Side-chain recognition between a minibinder and a DUF1266 protein

The starting design was a 65-residue minibinder directed at a DUF1266 domain-containing protein from Betaproteobacteria. All structures and outcomes described here were computed, with binding judged from predicted interfaces rather than experiments.

Target sequence: MKDIATLEYEYFLLRYAWGTGAGCVEWAVTRLSKDEEGDDLEVVLLASARGRDEISPLVATILERYCGADRASDEYMAGKYVAALRRAYRLGEETVESLDIKFTAMYSTLGYPPWLTMLSRNCEYALDIPIFEEPFEKEFEYVASVWAAAASLAEFYASYSRATSNSHDIASR

Starting binder sequence: RRRRRYRVKVDDDDVVEFLEIRGYDDNEEIMELFIKLYDSDYLDKLSDEEFDEIIDRLEELFAER

Backbone model:
């Protein structure tokens, strides 16, 4: 994967300390391996950069040059991260405890988006209250699946509302 | 049992919608107990013993599902 959207996502992870910046460096290495962008100084420097202090300003310059005002929102990137976290959880690479730390930070940092409200609360309860394992896992599966299918923030909110309305045969209202 | 932390109040309408769509609304007592567990003002006033009673009652009700 060599497109700019990958760099945006890895930079999002770096900015929130959920990634180390290694994905940003790997993006640059992959791009240079094609021998077509070897004269882009910032991409060359990024390919050999070490640590947040070197990586961050280089990535910011590259993204400003390639995207300008067309950057994806942090909320959209967080949604894609939640879908990745669900995959990691199923593989045993994340636990309820490690997820609680991440969802707690994400909820406040993003300004309390409604799609995280029940997910974060159920995750916290599931740490040591067994009857909350099912509510947590149902909410996680639901939210992550809607994010996995969404191509934009707008599409997520359109689908999240429709999926909620159609998820069960409820005569509510 | 672990103490819950509150970060932001949860709207009662969001709790009810969650419970209905996720299939927890077929028992009025289950609904009422879950609502209490998402109500930060209520939980702030709750003793450890009262919290444990709510959890124990929910476990009993879930055993009947």
């Amino acid at each position: 994967m060599k497109d700019i959207a990958t760099l945006e996502y890895e930079y999002f992870l770096l900015r929130y300390a959920w990634g180390t910046g290694a994905g940003c460096v790997e993006w640059a290495v992959t791009r240079l391996s094609k021998d077509e962008e070897g004269d882009d100084l910032e991409v060359v420097l990024l390919a050999s950069a070490r640590g947040r202090d070197e990586i961050s300003p280089l990535v910011a310059t590259i993204l400003e040059r390639y995207c300008g005002a067309d950057r994806a929102s942090d909320e959209y990137m967080a949604g894609k991260y939640v879908a990745a976290l669900r995959r990691a959880y199923r593989l045993g690479e994340e636990t309820v405890e490690s997820l609680d730390i991440k969802f707690t930070a994400m909820y406040s940092t993003l300004g309390y988006p409604p799609w995280l409200t029940m997910l974060s609360r159920n995750c916290e309860y599931a740490l040591d209250i067994p009857i909350f394992e099912e509510p947590f896992e149902k909410e996680f599966e639901y939210v992550a699946s809607v994010w996995a299918a969404a191509a934009s923030l707008a599409e997520f909110y359109a689908s999240y509302s429709r999926a909620t309305s159609n998820s069960h045969d409820i005569a509510s209202r | 049992r672990r103490r819950r932390r509150y970060r932001v109040k949860v709207d009662d309408d969001d709790v009810v919608e969650f419970l209905e769509i996720r299939g927890y609304d077929d028992n009025e007592e289950i609904m009422e107990l879950f609502i209490k567990l998402y109500d930060s003002d209520y939980l702030d006033k709750l003793s450890d013993e009262e919290f444990d009673e709510i959890i124990d009652r929910l476990e009993e009700l879930f055993a009947e599902r």

The binder lay across a mostly helical site. (Throughout, residues numbered 100 or higher are the target's, and the rest are the binder's.) Its arginine-rich N-terminal loop ran past Asp100, Arg121, Glu124 and Asp128. Helix 1 brought Phe18 to Met118 and Arg22 to Glu139. Helix 2 set Phe34, Leu37 and Tyr38 into the patch around Tyr125 and Phe132, while helix 4 covered Ile129 and Ile131. Each round was compared with the baseline, the best design up to that point.

1. I21M, in helix 1, left the calculation essentially indifferent. Isoleucine had rested against Thr164 and Ile170, whereas the more flexible methionine reached Tyr142. One modest contact surface apparently substituted for another, and the baseline stood.

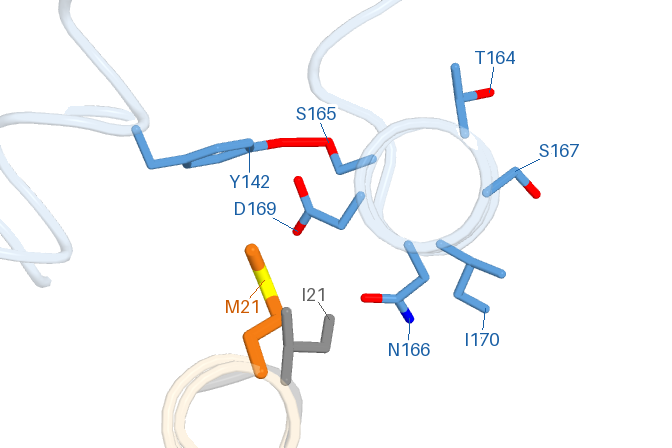
I21M near Tyr142, Thr164 and Ile170, with the old side chain gray, the new one orange and target residues blue. These views use one predicted model apiece and draw its polar contacts as dashes; the discussion ignores those that don't recur across predictions.

2. R5K, in the N-terminal loop, was neither favored nor disfavored and was not kept. Lysine preserved the backbone hydrogen bond to Glu124 but lost arginine's salt bridges to Asp100 and Glu124, suggesting that these ion pairs contributed little.

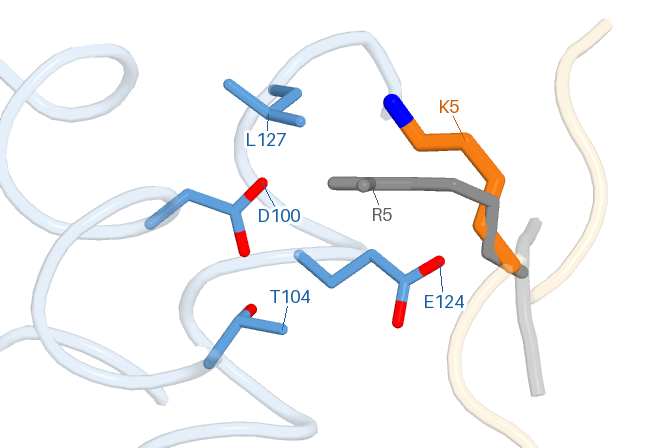
R5K beside Asp100, Thr104 and Glu124.

3. R4E in the N-terminal loop and Y38N in helix 2 were together strongly disfavored, and no reliable binding arrangement emerged. Arg4 had leaned on Tyr125, while Tyr38 had contacted Met118, Arg121 and Tyr125 and hydrogen-bonded to Asn122. Either placing a negative charge near an acidic surface or removing the ring could have been responsible.

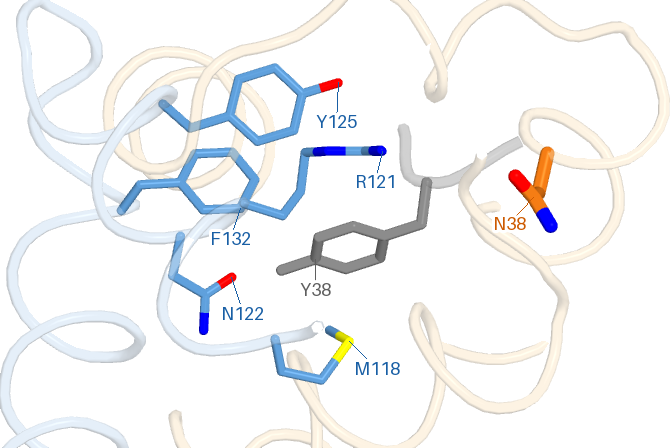
Y38N laid onto the earlier design's pose, among Met118, Arg121, Asn122 and Tyr125.

4. The calculation favored Y6W, which became the baseline. Tyrosine at this loop position had contacted only Arg121, but tryptophan extended to Glu124 and Tyr125 as well. The larger indole probably helped by covering more of the target helix while staying against the arginine.

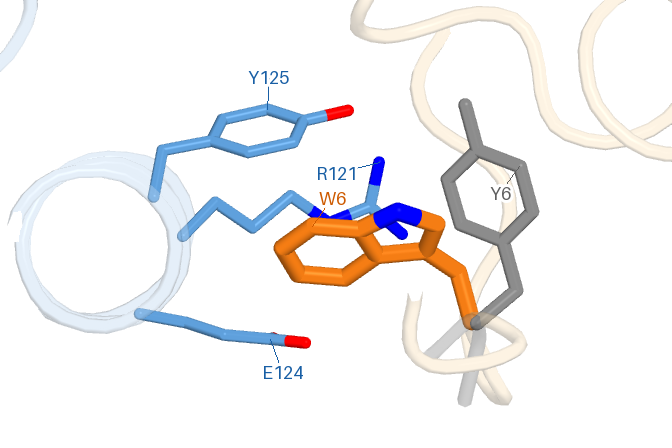
Y6W with Arg121, Glu124 and Tyr125, the old binder laid onto the new pose.

5. L37E, in helix 2, was heavily disfavored and yielded no dependable model of the complex. Leucine had nestled against Tyr125 and Phe132, with a backbone hydrogen bond to Tyr125. A carboxylate there would presumably have shed water without finding a compensating charge.

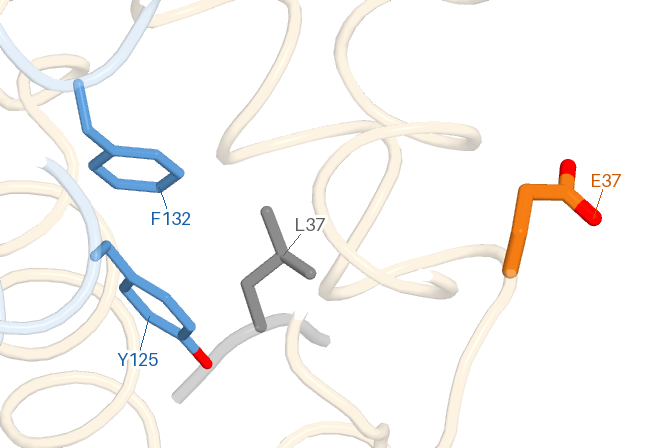
L37E laid onto the earlier design's pose, beside Tyr125 and Phe132.

6. R2K in the N-terminal loop and Y38F in helix 2 were favored as a pair, and both entered the baseline. Lys2 made a backbone hydrogen bond to Asp128, which Arg2 had by then only grazed. Phe38 gave up the hydrogen bond to Asn122 but kept the ring's neighbors and added Phe132, consistent with a largely nonpolar pocket. Arg4 also moved from Asp100 toward Glu124, Tyr125 and Asp128. Neither mutation could be credited separately.

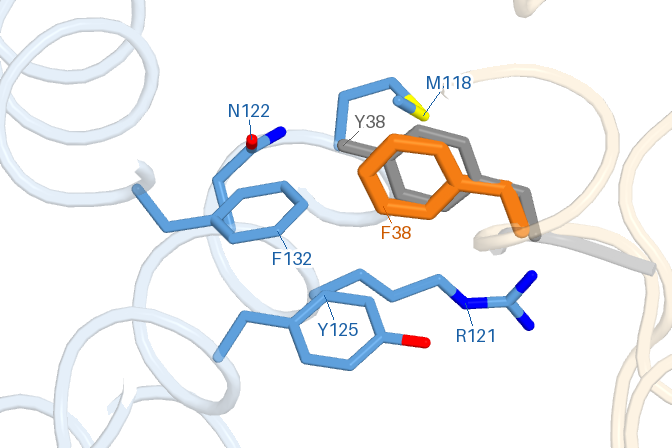
Y38F among Met118, Arg121, Asn122, Tyr125 and Phe132.

7. F18Y, in helix 1, was disfavored by the calculation. The ring remained against Met118 and Glu139 and gained a hydrogen bond to Asn122, but Phe38 lost touch with Tyr125. Accommodating the hydroxyl may have disturbed the neighboring aromatic packing by more than the new bond repaid.

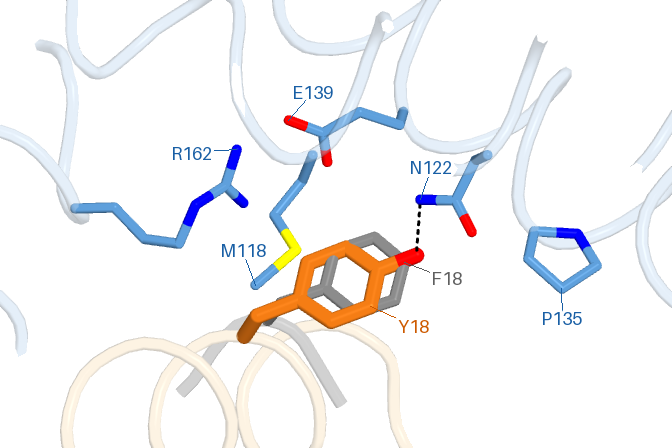
F18Y near Met118, Asn122 and Glu139.

8. V10P in the N-terminal loop, combined with F51Y in helix 4, was disfavored by a wide margin. The binder shifted, and position 10 kept Thr117 but exchanged Arg121 for Met118. Tyr51 only brushed Tyr125 and Ile129, where phenylalanine had been well seated. Lys2 and Arg4 also lost hydrogen bonds, so the damage could have come from either site.

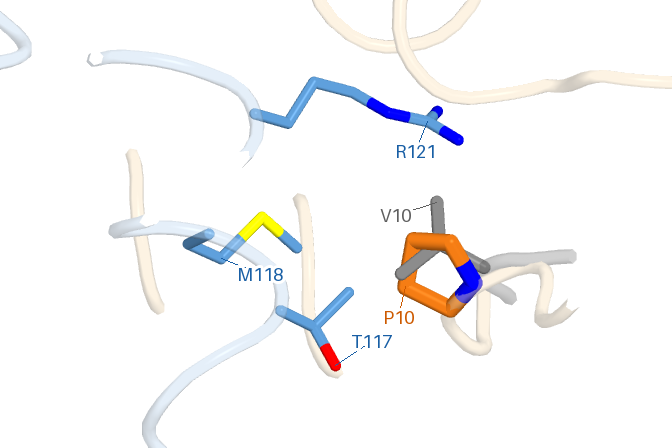
V10P near Thr117, Met118 and Arg121.

9. V10P alone was also strongly disfavored. Proline contacted Thr117 and Arg121 just as valine had, yet Arg4 lost its hold on Glu124, Tyr125 and Asp128. Proline restricts the backbone and lacks an amide hydrogen, so it may have bent the loop unfavorably. It was enough to cause a large loss without F51Y.

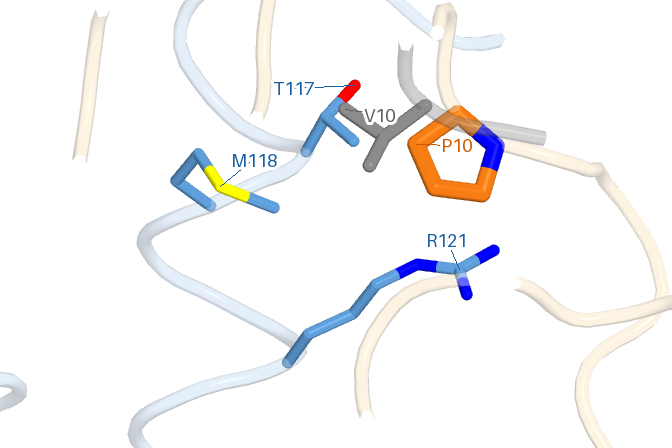
V10P with Thr117, Met118 and Arg121.

10. The calculation sharply disfavored R22M in helix 1 together with F38I in helix 2, and the binder changed position. Met22 lay along Glu134, Pro135 and Lys138, without arginine's salt bridge to Glu139 or its contact with Tyr142. Ile38 stayed by Met118 and Arg121 but no longer reached Asn122, Tyr125 or Phe132. Both the missing charge and the underfilled pocket were plausible causes.

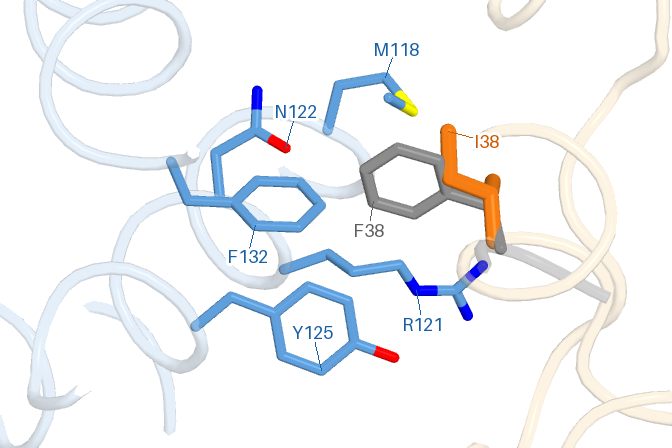
F38I near Met118, Arg121, Asn122, Tyr125 and Phe132.

11. K9M in the loop, E17D and F18L in helix 1, and F38Y in helix 2 were collectively disfavored. In the shifted complex, position 9 lost its faint contact with Arg121, Asp17 left Thr164 and skimmed Asn166, and Leu18 kept Met118 but traded Glu139 for Thr164. Tyr38 regained the Asn122 hydrogen bond while losing Tyr125 and Phe132. This fitted a preference for phenylalanine at 18 and 38 without proving it.

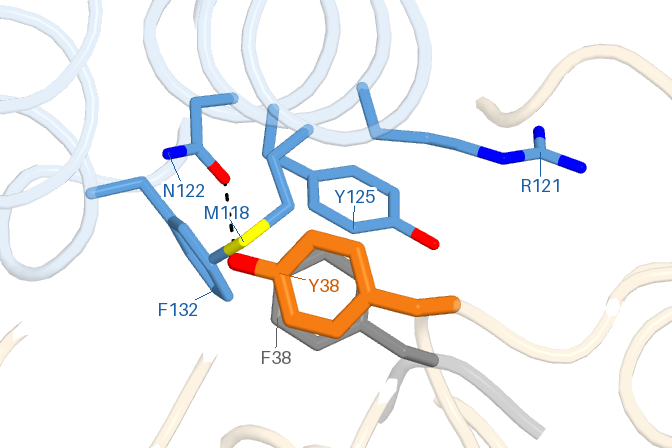
F38Y among Met118, Arg121, Asn122, Tyr125 and Phe132.

12. I21N in helix 1 and Y24F in the following loop made no appreciable difference, so the baseline was retained. Asn21 gave up isoleucine's contact with Ala163. Phe24 stayed against Pro135 and Lys138 and touched Glu134 instead of hydrogen-bonding to it. Both the hydrophobic side chain at 21 and the hydroxyl at 24 appeared dispensable.

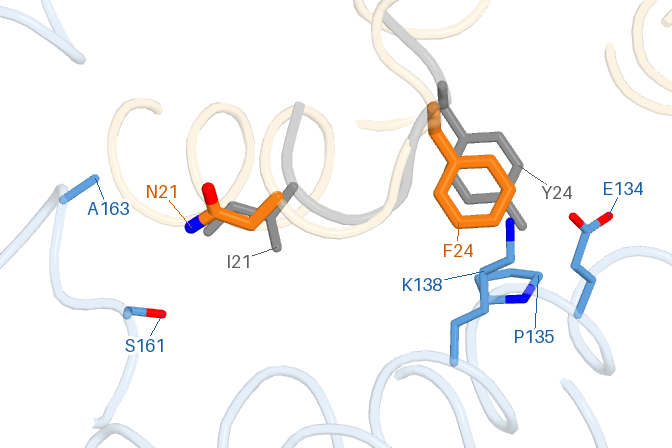
Y24F and I21N near Glu134, Pro135, Lys138 and Ala163.

13. With E17R, in helix 1, the calculation again showed no preference, and the mutation was set aside. Arginine kept glutamate's contact with Thr164 and added Ala163. Tolerance of a charge reversal suggested a peripheral position with no important electrostatic partner.

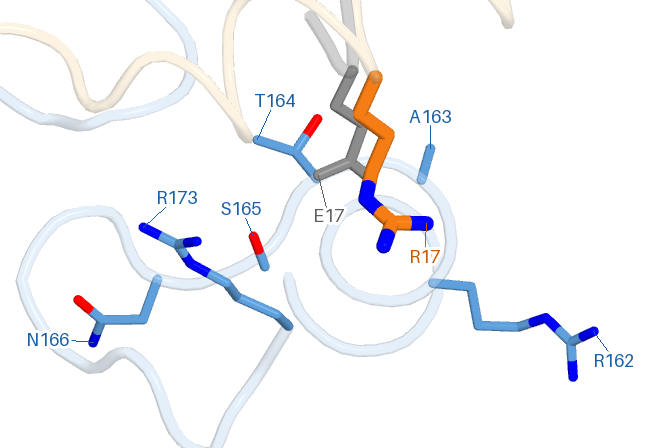
E17R beside Ala163 and Thr164.

14. The combination of R7V, E17N, I21N and Y24F was favored and became the baseline. In the N-terminal loop, Val7 settled against Tyr112, which arginine had scarcely reached, and Arg4 turned to Asp100 and Thr104. Asn17 and Asn21 only skirted the region around Thr164, while Phe24 sat as in round 12. Since I21N and Y24F had been neutral together, the nonpolar contact at 7 was an attractive explanation, although R7V was never tested alone.

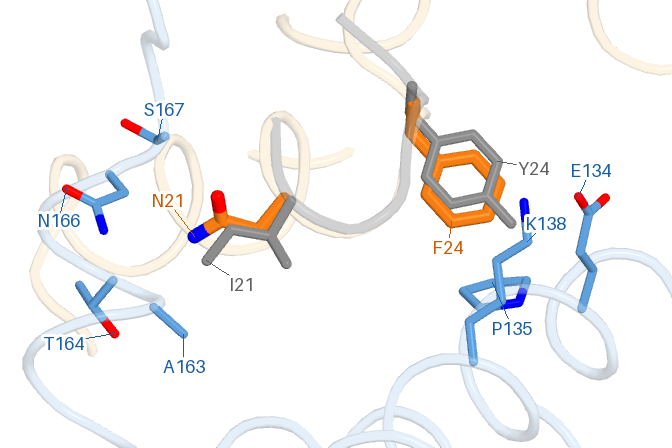
Y24F and I21N with Glu134, Pro135, Lys138, Ala163, Thr164 and Ser167.

15. V8R, F24M, F34L and I55K together were severely disfavored, leaving no trustworthy placement of the binder. In the loops, Val8 had met Tyr112 and Phe24 had covered Pro135. Phe34 in helix 2 had contacted Phe132 and Pro135, and Ile55 in helix 4 had touched Ile129. Removing rings and introducing charges probably undermined these nonpolar contacts, but the individual effects were inseparable.

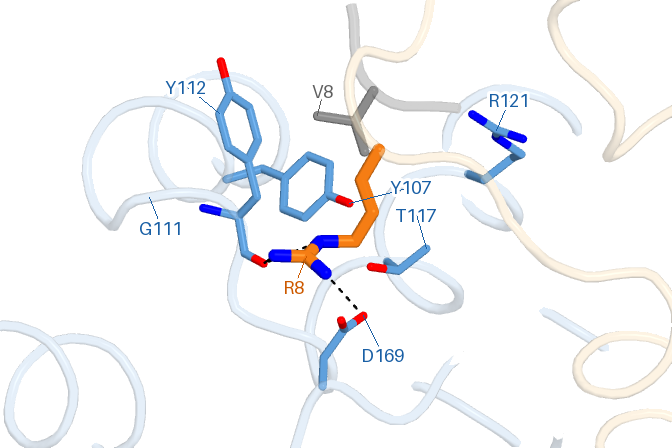
V8R near Tyr107, Tyr112, Thr117 and Arg121.

16. The calculation disfavored L37I in helix 2. Isoleucine retained leucine's contacts with Tyr125 and Phe132, including the backbone hydrogen bond, so the local contacts did not explain the result. Elsewhere, Phe51 left Ile129 and Arg4 changed partners. Branching nearer the backbone may have suited the helix or its packing less well.

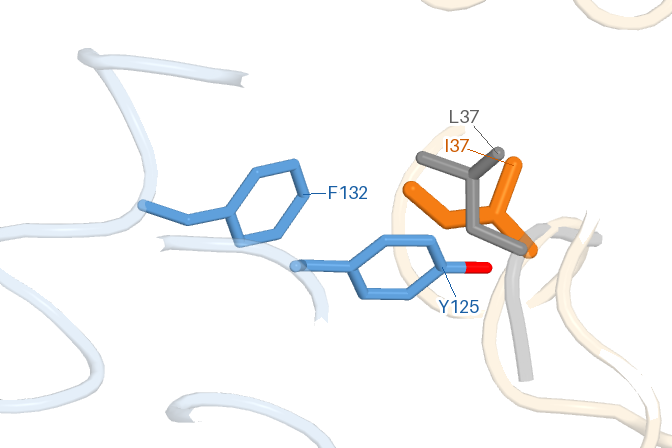
L37I beside Tyr125 and Phe132.

17. N21Q and R22L, both in helix 1, were disfavored, and the binder slid from its previous position. Gln21 made no persistent contact where asparagine had made only slight ones. Leu22, like methionine earlier, lay along Glu134, Pro135 and Lys138, abandoning Glu139 and Tyr142. The recurrence suggested that Arg22 helped position this helix.

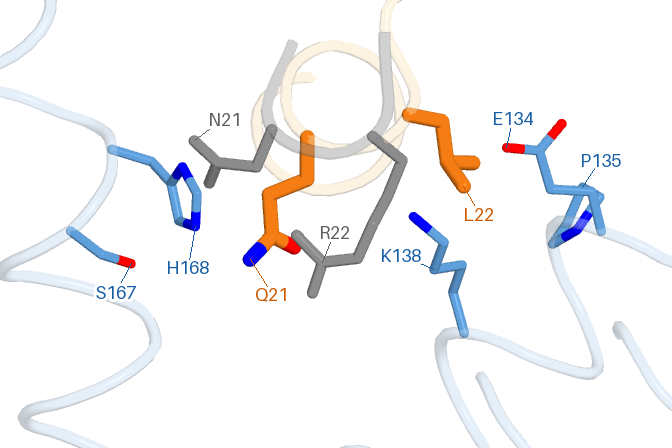
R22L and N21Q near Glu134, Pro135, Lys138 and Ser167, the old binder laid onto the new pose.

18. W6L and V7K, in the N-terminal loop, were jointly disfavored. Leu6 kept Arg121 but lost tryptophan's contact with Tyr125 and hydrogen bond to Glu124. Lys7, like the original arginine, hardly engaged Tyr112, and Val8 lost its backbone hydrogen bond to Arg121. The loop seemed to sit best with a broad ring followed by a compact nonpolar residue.

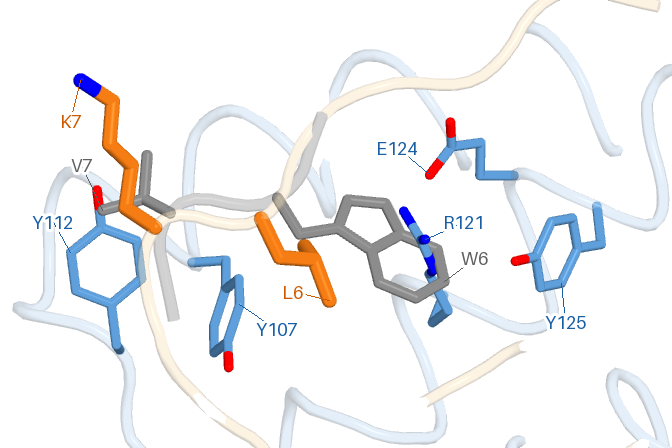
W6L and V7K near Tyr112, Arg121, Glu124 and Tyr125.

The best design overall came from round 14 and carried R2K, Y6W, R7V, E17N, I21N, Y24F and Y38F. The calculation strongly favored it over the start and predicted its interface with confidence.

Final binder sequence: RKRRRWVVKVDDDDVVNFLENRGFDDNEEIMELFIKLFDSDYLDKLSDEEFDEIIDRLEELFAER

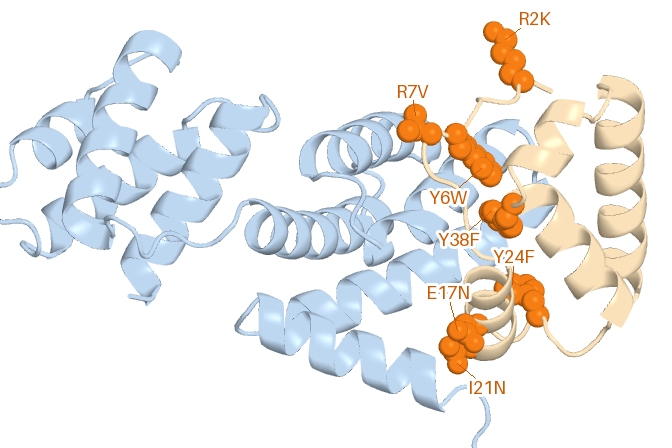
The final complex, with the target pale blue, the binder pale orange and side chains that differ from the start shown as orange spheres.

Overall, the predictions favored a nonpolar core over the target's Met118, Tyr125 and Phe132, supplied by binder Phe18, Phe34, Leu37 and Phe38. Phenylalanine did better than tyrosine at 18, and leucine better than isoleucine or glutamate at 37. Evidence for phenylalanine at 34 and 38, and for the nonpolar face of helix 4 over Ile129 and Ile131, came only from contacts and combined mutations.

Around this core, the predictions favored tryptophan at 6 across Arg121 and Tyr125. Less directly, they supported valines at 7 and 8 against Tyr112, a ring at 24 over Pro135, and arginines at 4 and 22 facing Asp100 or Glu124 and Glu139, respectively. Positions 17 and 21 accepted varied side chains. The predictions argued against proline at 10, charge within the nonpolar patches, smaller replacements for the central rings, and hydroxyls that gained a hydrogen bond at the expense of packing.